User: The target is an acyl carrier protein from Actinomycetota.

Target sequence: MSDINLTDSTTVLATLTEVIEEIAGPRSVAITREAAFDADLGLDSLTMVEIIVVAEERFDIKIPDSAFAEMTTVGEAVDFITESVKAAKASA

Starting binder: DIRRRLRRFRGGSGTARFFDAIFRAISRALDDRSGPRDRLDRLERVLDRIIRRSRRRRRSSRRVRRLVEYRDFVKEARRELA

Backbone model:
């Protein structure tokens, strides 16, 4: 059966947006690829850690601690997650 | 001194933004003039959730062990500031 396409970056963005709002509540600024987690979305460092851990669970992937350091914007996180999901599906 | 003890955690993992974020959250809680205990309580609960989720996927990972070390530090700090 064809599933929800988590290898589509638009779908990944929508899902990550849900995770962000579940953990941190609604944002007054649109959650776009260009939005910086800290500067634009006002997410503090602990909230970021929780969002990443929830995202690993939601997407069934692993996000290395070093990859976290490269995720300044939502788009960077979306790109990493999209590629990780693609890799996981390719081996199924 | 609580802050000096916190700095010792940072010496081992200065390159991983994941743990640097936790370090900063603790430092910020200790700076709270209105009472750091409430912020430390929240931080402990968040870390417990993160540890639980991390254990379900990777029980004895390096991430889990490090998270537990930070959570235990928060428990000690909260007790000392009570």
């Amino acid at each position: 059966m064809s599933d929800i396409n988590l290898t589509d970056s638009t779908t990944v963005l929508a899902t990550l947006t849900e995770v962000i709002e579940e953990i941190a509540g609604p944002r007054s600024v649109a959650i776009t690829r260009e939005a910086a987690f800290d500067a634009d979305l006002g997410l503090d460092s602990l909230t970021m850690v929780e969002i990443i851990v929830v995202a690993e669970e939601r997407f069934d992937i692993k996000i290395p601690d070093s990859a976290f350091a490269e995720m300044t914007t939502v788009g960077e996180a979306v790109d990493f997650i999209t590629e990780s999901v693609k890799a996981a599906k390719a081996s199924a | 001194d609580i802050r000096r003890r916190l700095r010792r955690f940072r010496g081992g993992s200065g390159t991983a933004r994941f743990f640097d974020a936790i370090f900063r959250a603790i430092s910020r809680a200790l700076d709270d003039r209105s009472g750091p205990r409430d912020r430390l309580d929240r931080l402990e609960r968040v870390l417990d959730r993160i540890i639980r989720r991390s254990r379900r996927r990777r029980r004895s990972s390096r991430r889990v062990r490090r998270l537990v070390e930070y959570r235990d530090f928060v428990k000690e700090a909260r007790r000392e500031l009570a």

All structures and outcomes here are a model's predictions, plausible but never measured.

What would you expect from editing the binder's F to Y at position 18? This helix 2 residue rests on the target's V49, V53 and D65.

Advisor: Expect weaker binding, likely. Y18 keeps V49 and D65 but loses V53, and the binder's A21 leaves the target's F68. The added hydroxyl may fit poorly here in this design, so the starting binder remains the working design.

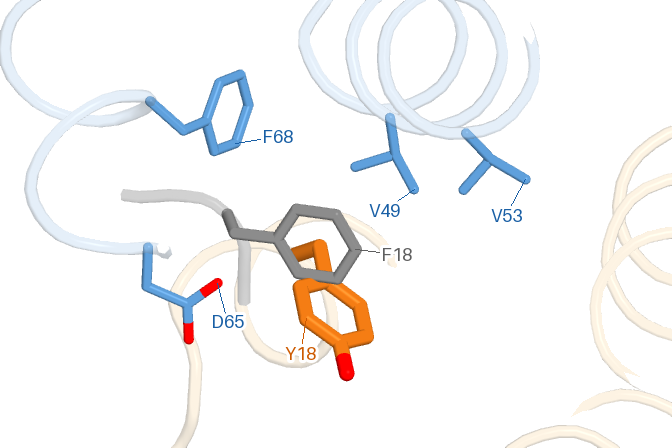
F to Y at position 18 beside the target's V49, V53, D65 and F68, with the old side chain gray, the new orange and target residues blue. Only one of the repeated predictions is pictured each time, with dashes for its possible hydrogen bonds; some don't hold up in repeat predictions, and the text doesn't count them.

User: Is binding better after A to R at position 25 and L to I at position 47? A25 touches the target's L46, while L47 has no steady contact.

Advisor: No, it's predicted to be worse, with no reliable placement of the binder. Arginine may crowd the target's L46, but either edit could be responsible.

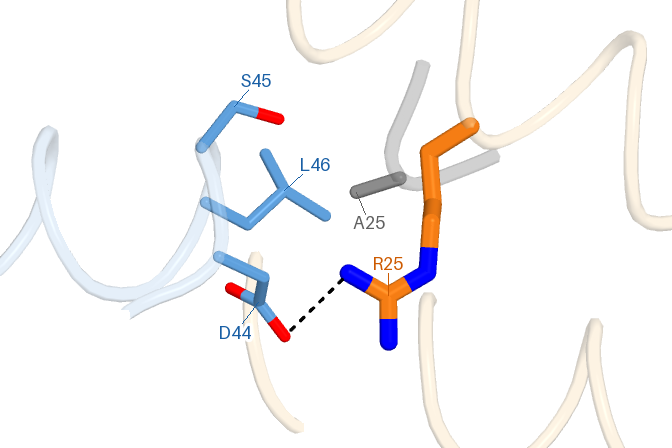
A to R at position 25, with the target's D44, S45 and L46.

User: In which direction do L to G at position 43 and R to K at position 58 push binding? L43 meets the target's L46, and R58 lies against its similarly charged K62.

Advisor: Nowhere; predicted binding stays put. G43 only grazes the target's L46 and K58 makes no steady contact, while the binder's R42 and R59 reach the target's T47 and E56. Lost packing may be offset by these polar contacts and less repulsion.

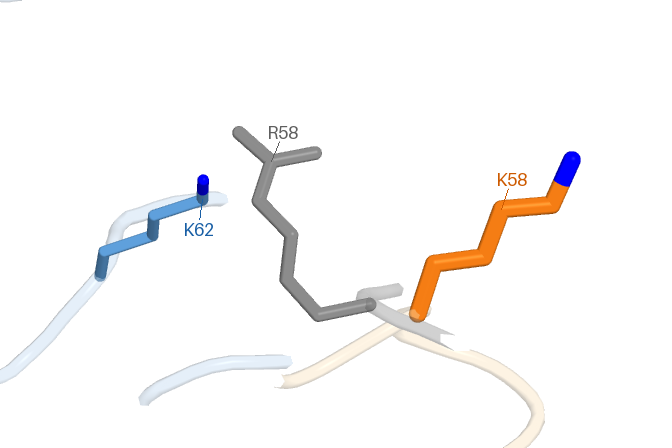
R to K at position 58, with the target's K62.

User: What is the expected outcome of A to L at position 21, L to F at position 43 and R to N at position 63? On the target, A21 touches S45 and F68, L43 touches L46, and R63 bonds to E56, D65 and the I63 backbone.

Advisor: Predicted binding is about the same. L21 adds the target's V49 and F43 keeps its L46. N63 makes no steady contact, though the binder's R59 takes over the salt bridge to E56. Gains and losses may cancel.

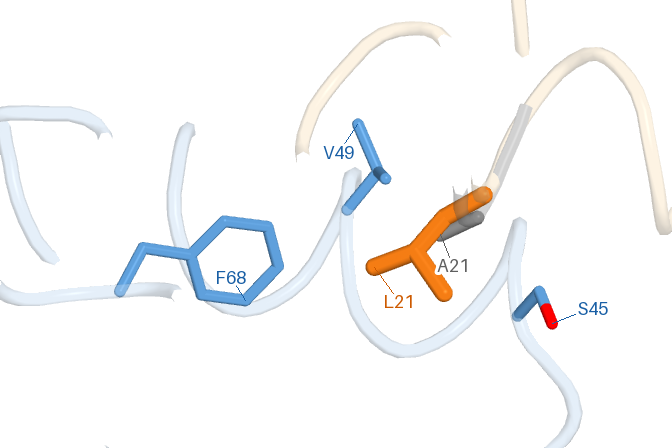
A to L at position 21, with the target's S45, V49 and F68.

User: Would F to W at position 18, V to N at position 46 and R to N at position 56 improve the working design? F18 covers the target's V49, V53 and D65, V46 its L46 and E50, and R56 pairs with its E57.

Advisor: No, a predicted setback, with no trustworthy bound arrangement. A larger ring, a polar group against leucine and the removal of a salt bridge could each contribute.

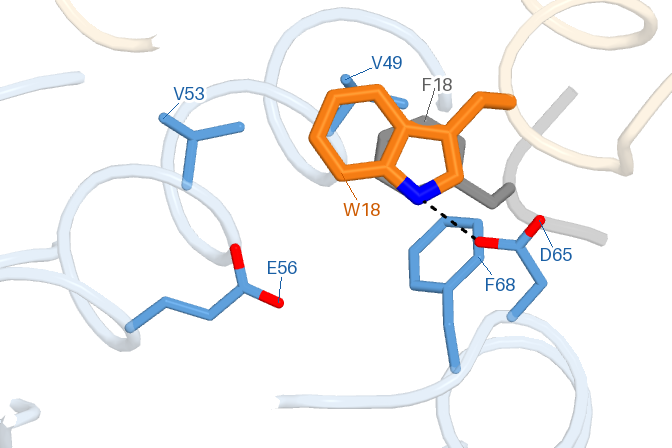
F to W at position 18, with the target's V49, V53, E56, D65 and F68.

User: What would you expect from A to G at position 16 and R to P at position 45? The binder's loop residue A16 touches the target's D65, while R45, in helix 3, has no steady contact.

Advisor: Expect stronger binding, probably, and this becomes the working design. G16 only brushes D65 and P45 makes no steady contact, but the binder's R17 gains a backbone hydrogen bond to D65. F18 loses its packing on D65, and A21 on F68. Glycine's flexibility may let helix 2 resettle, though proline's role cannot be separated.

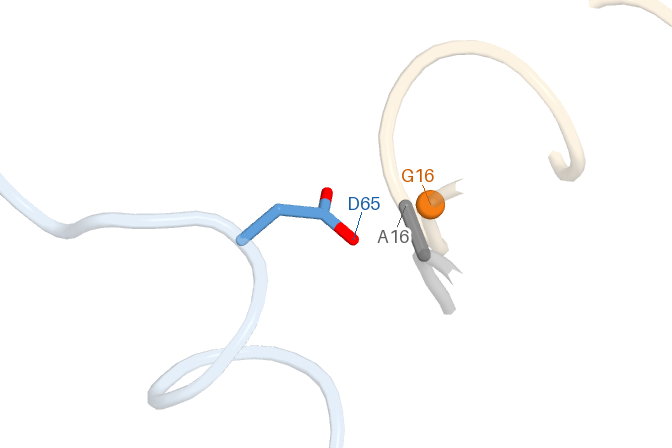
A to G at position 16, with the target's D65.

User: Is binding better after G to A at position 12, a loop residue without steady target contact?

Advisor: Not better; it's predicted to be unchanged. A12 also stays clear of the target, so its methyl presumably matters little.

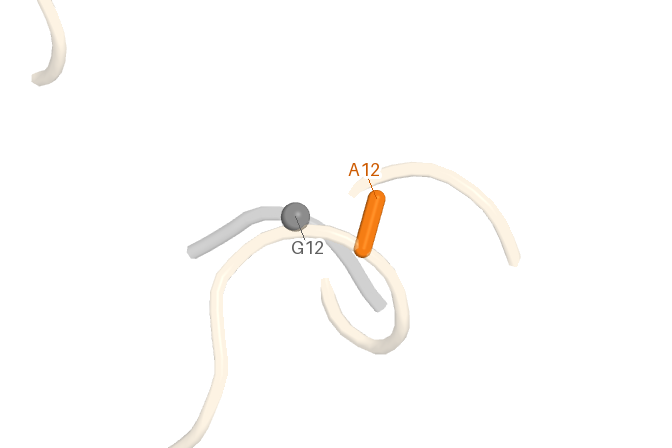
G to A at position 12, with no target residue near enough to draw.

User: In which direction does A to Q at position 25 push binding? A25 still rests on the target's L46.

Advisor: Sharply downward, in the prediction. Q25 keeps that contact and hydrogen-bonds to the target's S45, but the binder's R17 and F18 lose their backbone bonds to D65. In this design, the longer side chain may shift helix 2 away from that anchor.

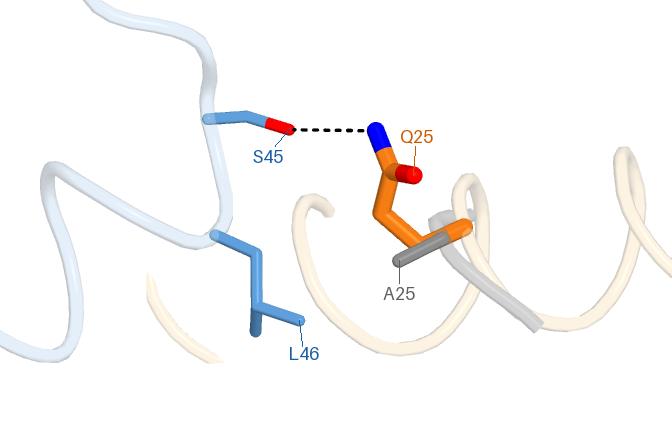
A to Q at position 25, with the target's S45 and L46.

User: What is the expected outcome of A to K at position 21, I to V at position 22 and I to A at position 50? Respectively, they touch the target's S45, graze its L46 and lie against its E50.

Advisor: Predicted binding is much diminished, and the model cannot settle on a complex. Adding charge near a nonpolar patch while trimming two hydrophobic side chains may undermine the interface.

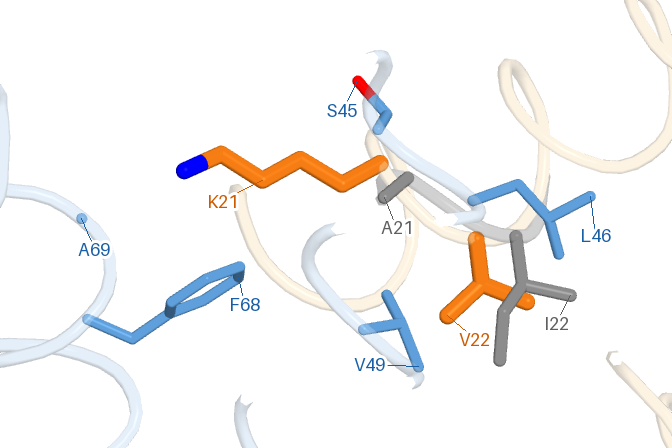
A to K at position 21 and I to V at position 22, with the target's S45, L46, V49, F68 and A69.

User: Would I to V at position 50 and R to E at position 57 improve the working design? I50 touches the target's E50. R57 lies along its E56 and E57, pairs with D60 and bonds to the backbone of E56 and I61.

Advisor: No, a large predicted setback, without a dependable docking. Glutamate would face acidic neighbors and could not donate those hydrogen bonds, although the smaller valine may also cost something.

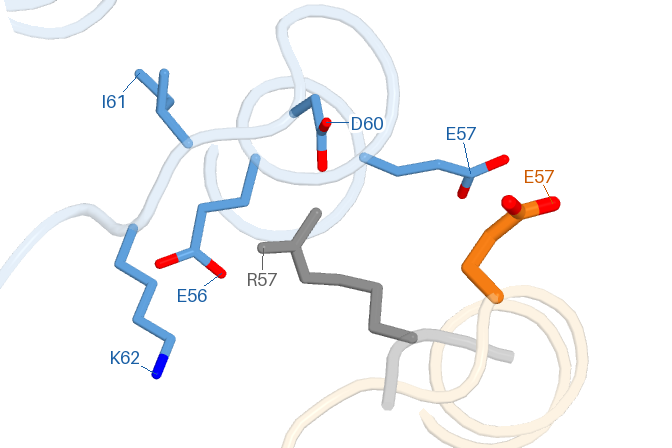
R to E at position 57, with the target's E56, E57, D60, I61 and K62.

User: What would you expect from R to K at position 17, I to N at position 50 and R to K at position 53? Besides its D65 bond, R17 touches the target's F68 and A69 and bonds to the backbone of F68 and M71. I50 meets the target's E50, and R53 pairs with its E22 and E57 while covering V53 and V54.

Advisor: Expect far weaker binding, likely, with no clear binding position. Lysine keeps the charge but offers fewer hydrogen bonds, and asparagine removes hydrophobic bulk. Any of these could matter.

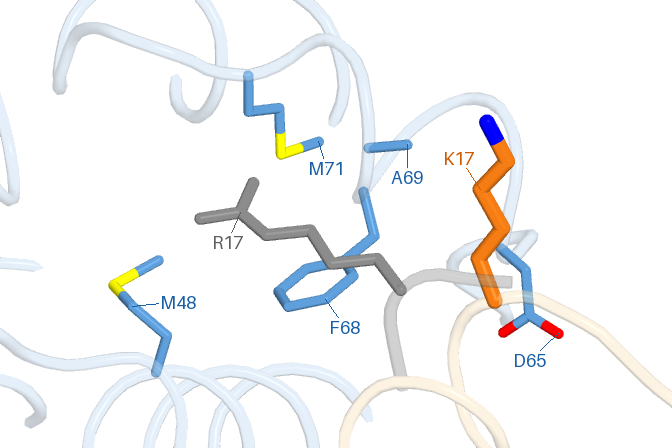
R to K at position 17, with the target's M48, D65, F68, A69 and M71.

User: Is binding better after R to K at position 17, A to I at position 21 and V to A at position 46? R17 has those same contacts, A21 touches the target's S45, and V46 its L46.

Advisor: No, it's predicted to be worse. K17 keeps F68 and A69 but loses the hydrogen bonds, while I21 adds the target's V49 and F68. The binder's A46 hardly reaches the target's L46, and A25 leaves it. The losses may outweigh the added packing.

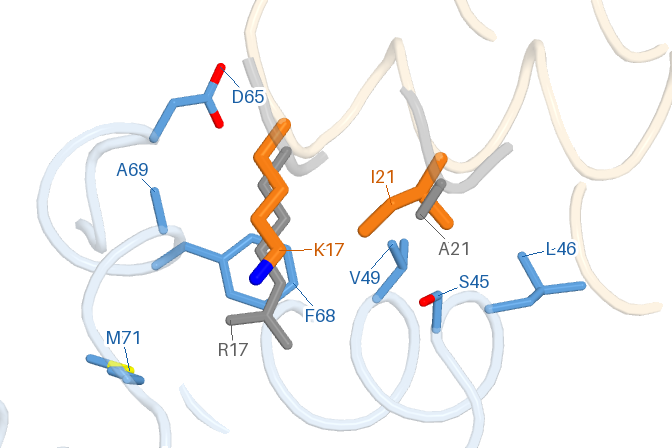
R to K at position 17 and A to I at position 21, with the target's S45, L46, V49, D65, F68, A69 and M71.

User: In which direction does D to S at position 1 push binding? This terminal residue has no steady target contact.

Advisor: Upward, by prediction, making this the working design. S1 stays off the target too, though the binder's R49 now leans on the target's E50. Shedding a negative charge might suit an acidic target, but the contacts don't really explain the gain.

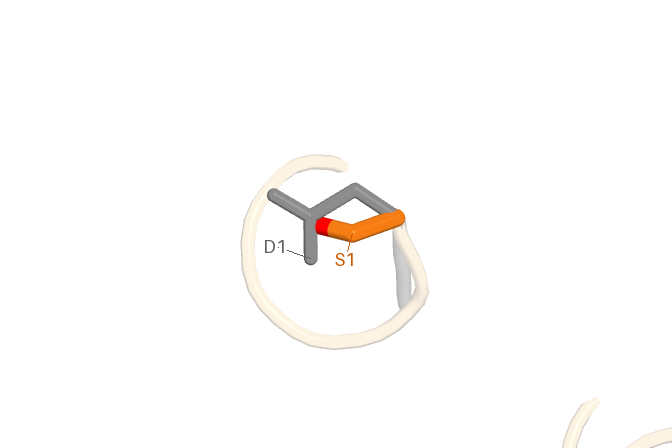
D to S at position 1, with no target residue near enough to draw.

User: What is the expected outcome of R to A at position 17, A to Q at position 25 and L to F at position 67? R17 bonds to the target's D65, F68 and M71 and touches A69, A25 meets its L46, and L67, in helix 4, has no steady contact.

Advisor: Predicted binding improves, and all three edits join the working design. A17 gives up the F68 and M71 bonds but keeps the D65 bond, nestling against D65, F68 and A69. Q25 touches the target's D44 and L46 and bonds to S45, while F67 reaches V49. The binder's F18 trades the target's V53 for I52 and D65, and A21 regains F68.

Since glutamine alone was predicted to hurt, its companions may let helix 2 accommodate it while holding D65. No single edit can be credited.

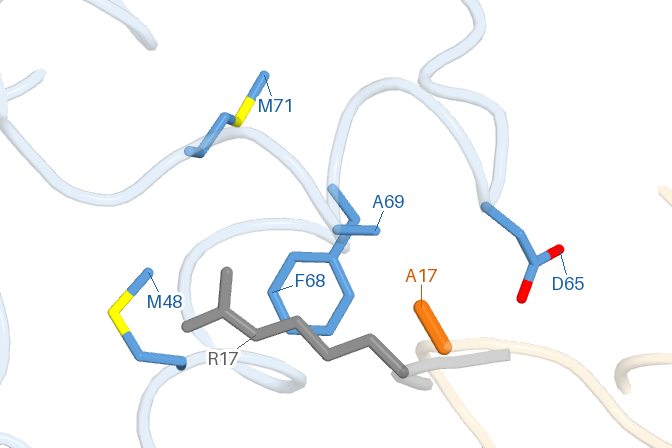
R to A at position 17, with the target's M48, D65, F68, A69 and M71.

User: Would F to Y at position 18, V to T at position 46 and I to V at position 51 improve the working design? F18 now touches the target's V49, I52, D65 and F68, V46 its L46, and I51 nothing steadily.

Advisor: No, the prediction is a lateral change. Y18 keeps those contacts and bonds to the target's I63 backbone, T46 adds its E50, and V51 stays clear. Finding a partner for the hydroxyl may explain why tyrosine is tolerated this time.

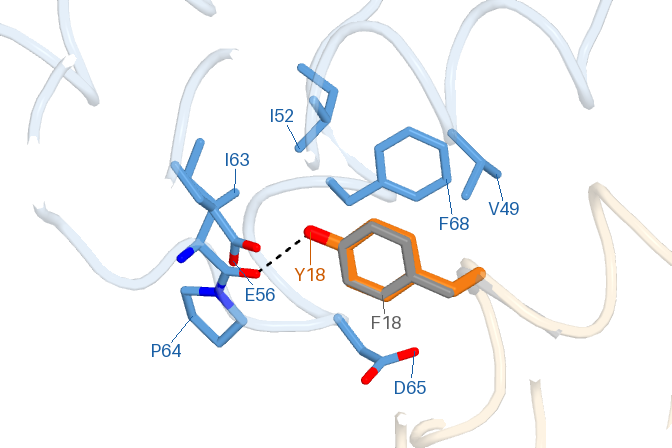
F to Y at position 18, with the target's V49, I52, E56, I63, P64, D65 and F68.

User: What would you expect from R to A at position 49? R49 lies against the target's E50 and forms a salt bridge with it.

Advisor: Expect weaker binding, likely. A49 scarcely reaches E50, so losing both the charge pair and its packing is the probable cause.

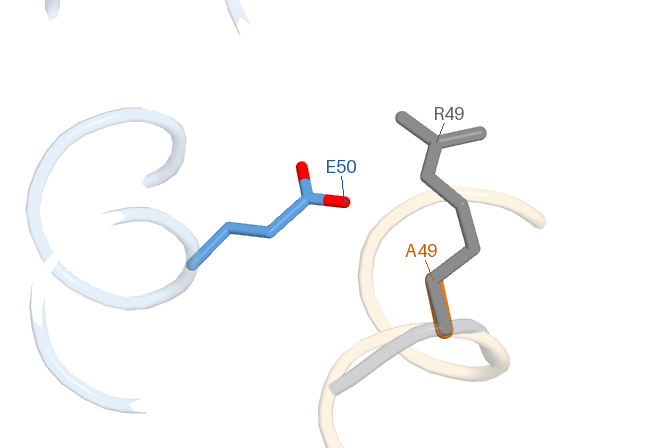
R to A at position 49, with the target's E50.

User: Is binding better after R to E at position 53 and R to I at position 63? R53 pairs with the target's E22 and E57 and touches V54, near its R58. R63 bonds to the target's E56 and I63 backbone.

Advisor: No, it's predicted to be far worse, with no convincing complex. Charge reversal beside two glutamates is the likelier culprit, since an earlier variant tolerated losing R63, but neither edit is isolated.

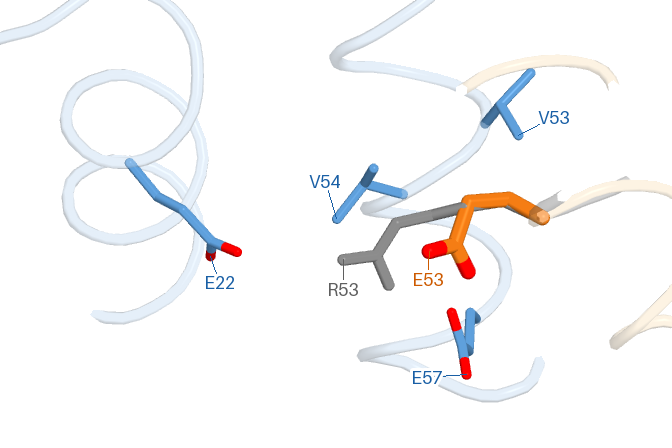
R to E at position 53, with the target's E22, V53, V54 and E57.

User: Which design comes out best, and what does this target want?

Advisor: The best has a confidently modelled interface and is predicted to bind far better than the start. It carries D to S at position 1, A to G at 16, R to A at 17, A to Q at 25, R to P at 45 and L to F at 67.

Final binder: SIRRRLRRFRGGSGTGAFFDAIFRQISRALDDRSGPRDRLDRLEPVLDRIIRRSRRRRRSSRRVRRFVEYRDFVKEARRELA

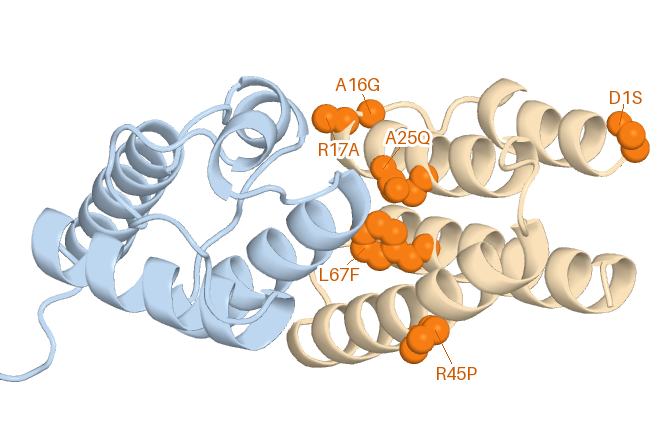
The final complex, with the target pale blue, the binder pale orange and side chains that differ from the start as orange spheres.

The predictions favor a hydrophobic center bordered by positive charge. The binder's F18, A21, L43, V46, L47, I50 and F67 cover the target's L46, V49, I52 and F68, while the backbone at positions 17 and 18 holds the target's D65. Arginines at binder positions 49, 53, 56, 57 and 63 meet the target's E22, E50, E56, E57 and D60, with position 49 the only one tested alone.

The predictions argue against removing the charge at 49 and, less directly, against acids at 53 or 57 and smaller or polar residues at 50. Glutamine at 25 and tyrosine at 18 depend on their surroundings, so avoid adding either without checking that helix 2 keeps its packing and its hold on the target's D65.